The target is tRNA_anti-like, from Myxococcales bacterium, possibly a single domain of it: MKSWTGMVALLVLALLACKQKPAVKKAPEMKVSAQTLRADYEANEAAADQKYKGKVLEVSGAITAIESDFSDNPVIRLYTGDLMGASARGLSKAEAAKLAKDQRIIIICTGDGELVGSPQLRDCRMP

The starting binder was this nanobody, numbered sequentially along its chain: QVQLVESGGGLVQAGDSLRLSCAASGLTLSDNEVGWFRQAPGREREFVASINKNGVKRYGTDSVKGRFAISRDNAKNTMYLQMNSLKPEDTAVYYCAALEDDEETGGRDYWGQGTQVTVSS

All structures and binding outcomes here were computed by a model, and none was measured.

The first design made the swap Y59F in the binder's CDR2, where the tyrosine only grazed target V116. Predicted binding was essentially unchanged, and the starting nanobody remained the current lead. The phenylalanine brushed V116 just as lightly, so the hydroxyl appeared to contribute little.

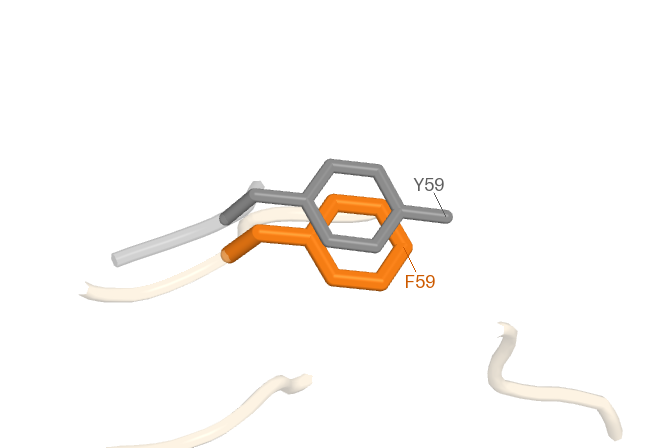
Y59F, with the old side chain in gray and the new one in orange; target residues are blue in these close-ups, but none is near enough to be drawn here. Each close-up shows one of several predicted models, with close polar atoms joined by dashes; some don't hold up in repeat predictions, and the text doesn't count them.

L99R replaced a CDR3 leucine that rested against target Y79, D82 and L83. The swap was predicted to be severely damaging and was dropped. The model could not place the variant on the target with confidence. A long, charged arginine probably fitted poorly against the tyrosine ring and leucine, even with an aspartate nearby.

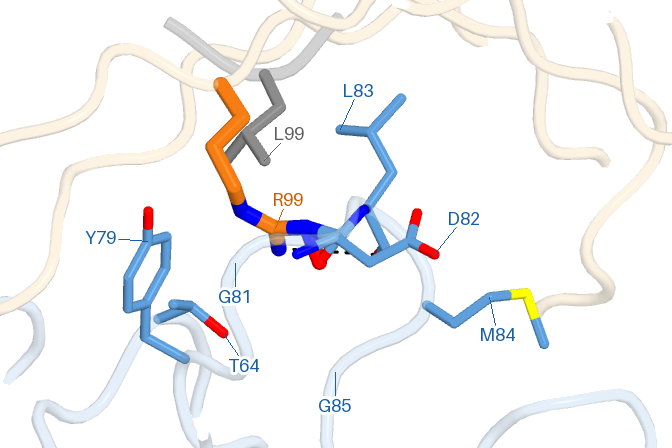
L99R among target residues including Y79, D82, L83 and M84.

Further along CDR3, D109L removed an aspartate that formed a salt bridge with target K101 and hydrogen-bonded to it through the backbone. Predicted binding improved, and this design became the current lead. The leucine kept the backbone bond and packed against target T64, while binder F47 gained contact with target V116. Nonpolar packing seems to have been worth more than the salt bridge, perhaps because surface charge pairs must compete with water.

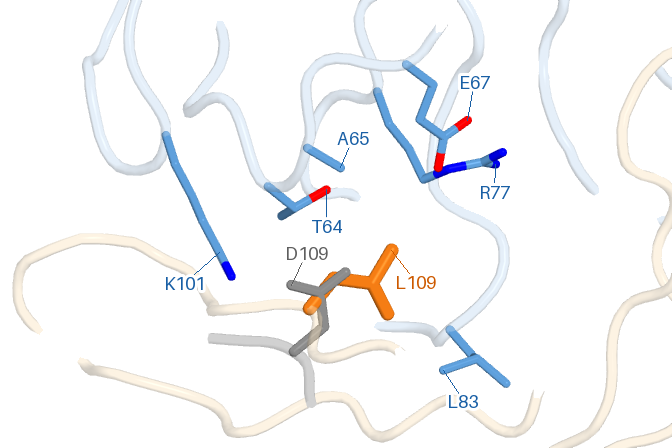
D109L with nearby target residues, including T64, L83 and K101.

L99H put histidine in place of the leucine lying against target Y79, D82 and L83. The modelled interaction got weaker, so the leucine stayed. The histidine hydrogen-bonded to Y79 and touched G81 as well as D82 and L83, but the binder shifted. Although binder L109 gained contact with target L83, binder E33 and R58 lost their interactions with D82, and binder D101 lost its hydrogen bond to Y79. Together with the arginine result, this suggested that the site prefers a nonpolar side chain.

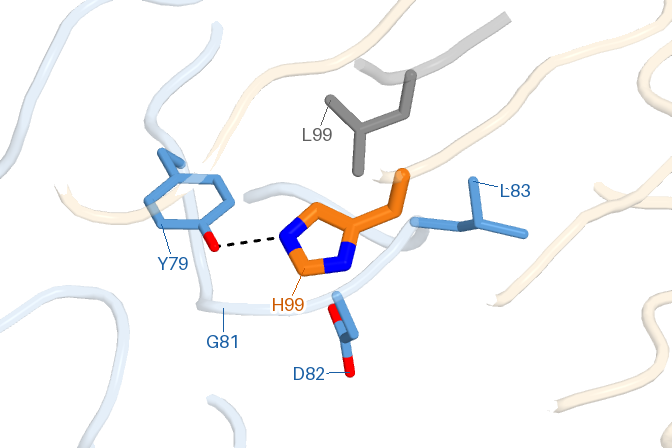
L99H beside target Y79, G81, D82 and L83.

The next design combined G35D+E104A+R108L+L109F. G35, in CDR1, had marginal contact with target L83. In CDR3, E104 made a backbone hydrogen bond to target R104, R108 formed a salt bridge with target D102, and L109 touched target T64 and bonded to K101 through its backbone. By the model, this variant was far less likely to bind, and it was discarded. No reliable binding arrangement emerged. A charge beside L83 or the loss of the D102 salt bridge could have been responsible, but the swaps could not be judged separately.

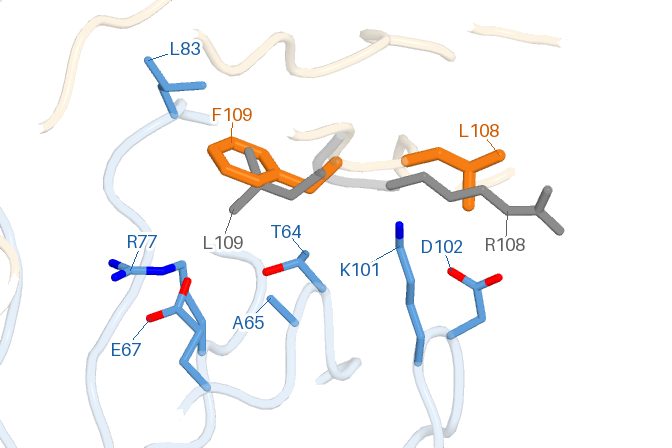
L109F and R108L, laid onto the earlier design's pose, near target T64, L83, K101 and D102.

L29V shortened a CDR1 side chain that had no consistent contact with the target. The swap was predicted to be advantageous and was carried into the current lead. The valine did not engage the target either. Elsewhere, binder T105 came to rest on target A62, and the hydrogen bond from binder D101 to target Y79 disappeared. The contacts gave no clear explanation, though an indirect effect on loop positioning was possible.

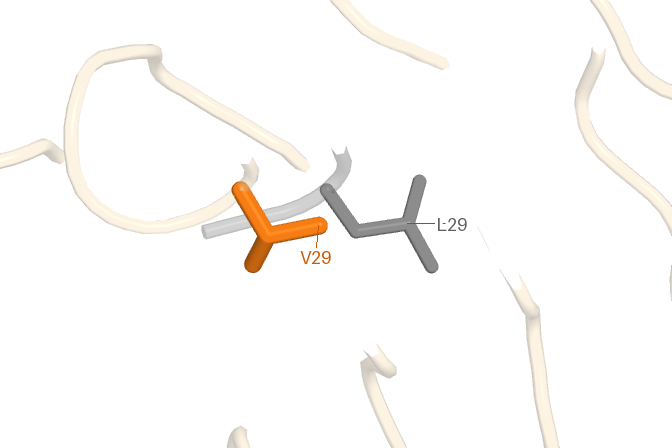
L29V, with no target residue near enough to be drawn.

T105M+G106P+G107F+L109F rebuilt a stretch of CDR3. T105 had lain against target A62 and D102, G106 had a backbone hydrogen bond to target Y79, and G107 skimmed target T64 and Y79. L109 had its contacts with target T64 and K101. Predicted binding was much weaker, and none of these swaps was kept.

Several new contacts appeared nonetheless. F107 packed against target A62, Y79, D102 and R104, F109 added L83, and binder R45, T61 and W111 reached target E67, V116 and A65, respectively. P106 retained the bond to Y79, but M105 had no lasting contact, and binder R108 stopped packing against D102. Replacing both glycines may have strained the loop, although no single swap could be blamed.

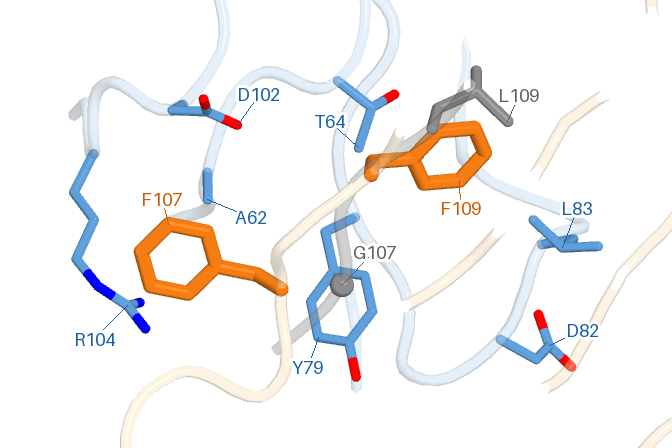
L109F and G107F among target residues including A62, T64, Y79, L83 and D102.

G35W introduced the largest side chain at the CDR1 glycine that just reached target L83. Predicted binding was sharply reduced, and the current lead stood. The model found no convincing way to seat this binder. There was probably too little room beside L83, which would also fit the result for the combination containing G35D.

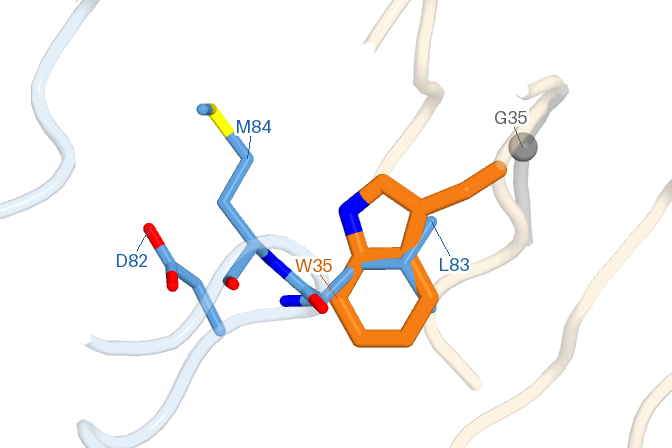
G35W, laid onto the earlier design's pose, next to target D82, L83 and M84.

In CDR2, R58Q replaced an arginine that formed salt bridges with target E42 and D82 while sitting close to the like charge of target R38. The modelled interaction became much weaker, so the arginine was retained. The glutamine held no steady contact with the target. Binder T105 also lost target A62, while binder D101 regained its bond to Y79. Pairing with the acidic residues apparently mattered far more than any repulsion from R38.

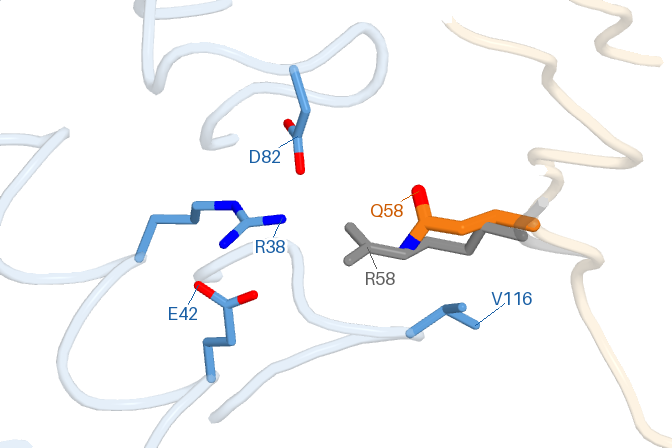
R58Q near target R38, E42, D82 and V116.

E33R reversed the charge of a CDR1 glutamate that packed against target D82 and L83 and hydrogen-bonded to the L83 backbone. The model judged this design much less likely to bind, and it was set aside. The arginine kept the packing and formed a salt bridge with D82, but its hydrogen bond went to the backbone of target G81 instead. Binder T105 and L109 lost their contacts with target A62 and T64. The glutamate's bond to L83 may have helped position the binder in a way that the new charge pair could not.

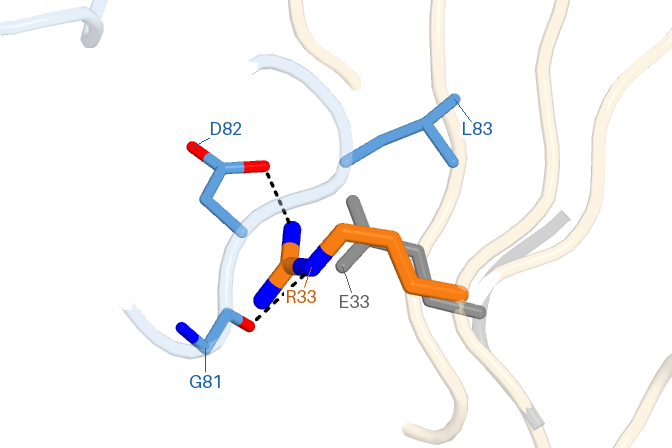
E33R against target G81, D82 and L83.

Another design carried K57I+E100R+D101L+T105V. K57 in CDR2 and E100 and D101 in CDR3 had no persistent target contacts in the current lead, while T105 sat against target A62 and D102. Predicted binding was stronger, and the new current lead took all of these swaps. I57 and R100 still did not engage the target, L101 lightly touched target Y79, and V105 kept the threonine's partners. A more nonpolar surface or a less acidic CDR3 may have helped, but the contacts changed little and did not single out a cause.

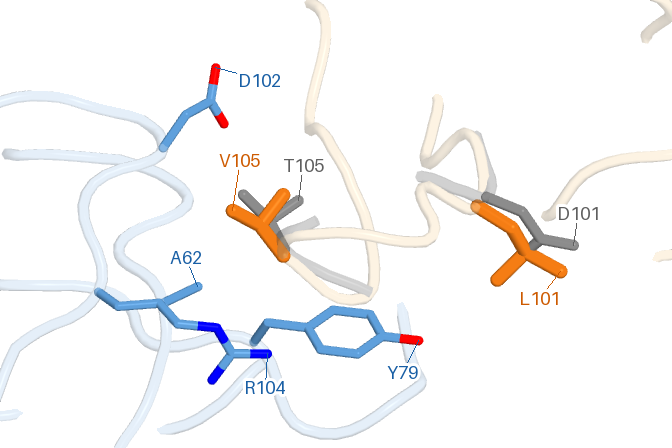
T105V and D101L with target A62, Y79, D102 and R104.

L101A trimmed the newly introduced CDR3 leucine, which had only a glancing contact with target Y79. The swap was predicted to be tolerated, with no clear gain, so the current lead kept the leucine. The alanine made no stable contact, which suggested that the leucine's touch on Y79 was not the source of the preceding improvement.

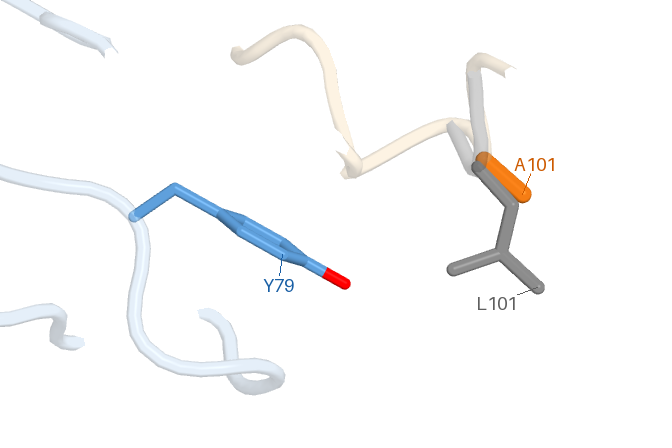
L101A near target Y79.

E104Y changed the CDR3 glutamate whose backbone hydrogen-bonded to target R104. Predicted binding stayed about the same, and the swap was not adopted. The tyrosine made the same bond. Because that interaction used the main chain, it could presumably survive a very different side chain.

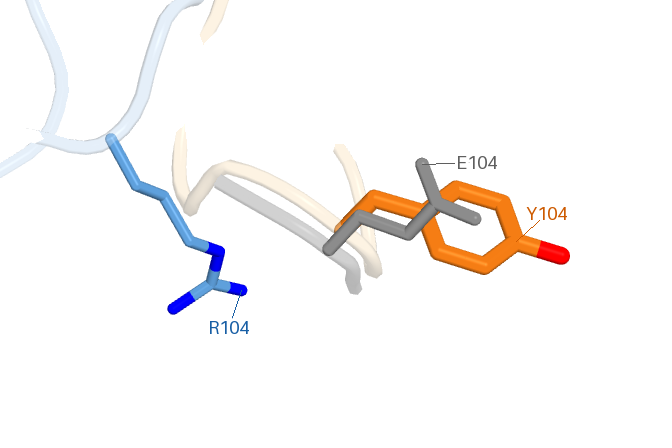
Binder E104Y beside target R104.

G106I added a branched side chain to the CDR3 glycine that hydrogen-bonded through its backbone to target Y79. This was predicted to be highly damaging, and the glycine stayed. The bond was lost, and the isoleucine only brushed target A62, Y79 and R104. Binder V105 came away from A62, and binder L109 from target L83, which it touched in the current lead. The added bulk probably pushed the loop out of its close fit.

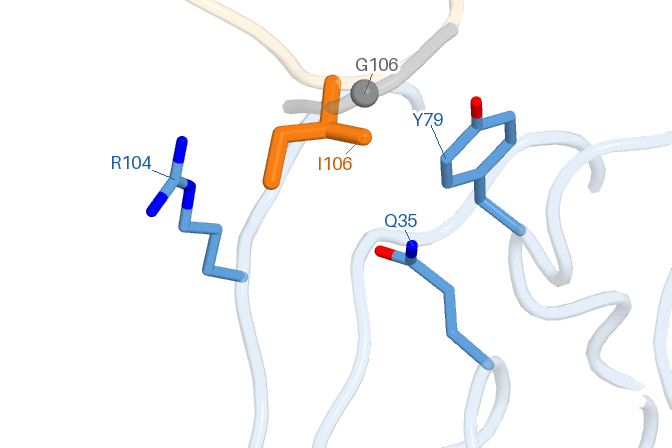
G106I with target Q35, Y79 and R104.

G106M placed a flexible, unbranched side chain at the same binder glycine, the backbone partner of target Y79. Predicted binding was greatly reduced, leaving the current lead in place. The methionine packed against target A62 and R104, but the Y79 bond was lost, along with the same V105 and L109 contacts. Branching alone was therefore unlikely to be the problem. The loop seemed to need glycine's small size or backbone freedom, and even the proline variant that kept the bond had fared poorly, albeit alongside other swaps.

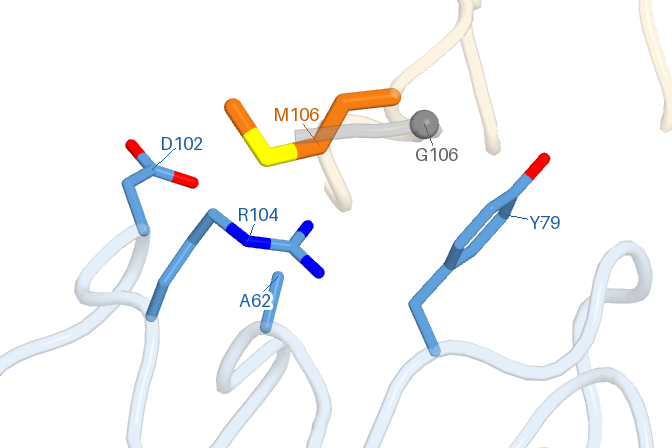
G106M with target A62, Y79, D102 and R104.

The best design overall carried L29V+K57I+E100R+D101L+T105V+D109L. Its predicted binding was far stronger than that of the starting nanobody, although the model was only moderately confident in the interface.

Its sequence was: QVQLVESGGGLVQAGDSLRLSCAASGLTVSDNEVGWFRQAPGREREFVASINKNGVIRYGTDSVKGRFAISRDNAKNTMYLQMNSLKPEDTAVYYCAALRLDEEVGGRLYWGQGTQVTVSS

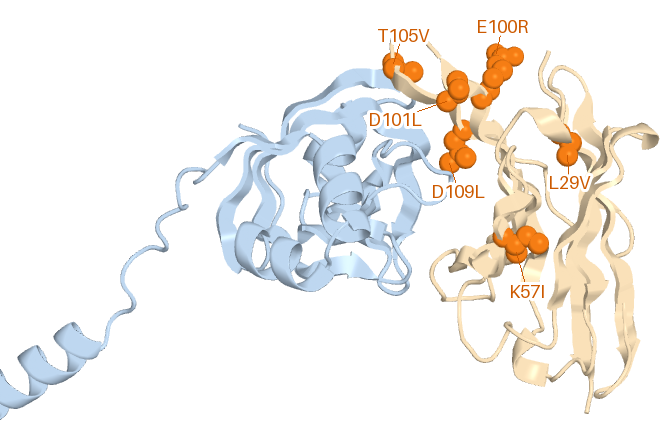
The final complex, with the target in pale blue, the binder in pale orange and the side chains that differ from the start as orange spheres.

Overall, the predictions favored a close, largely nonpolar fit around the target loop carrying Y79, D82, L83 and M84. Binder F37, A97, L99 and L109 packed against L83, and binder F47 against M84. Of these, only 99 and 109 were varied, and leucine did best at both. The preferred polar anchors were binder E33, bonded to the target L83 backbone, and binder R58, paired with target E42 and D82. Binder E44 and R108 also formed salt bridges, with target R89 and D102, but neither was tested alone.

In CDR3, the model favored glycine at 106 and intact backbone bonds from 104, 106 and 109 to target R104, Y79 and K101, with valine or threonine at 105 lying against target A62 and D102. Valine was preferred at binder 29 for unclear reasons, and the individual swaps at 59, 101 and 104 made little difference. The predictions argued against bulk at binder 35 or 106, polar or charged side chains at 99, reversing the charge at 33 and removing it at 58. New contacts did not pay off in the model when they displaced these anchors.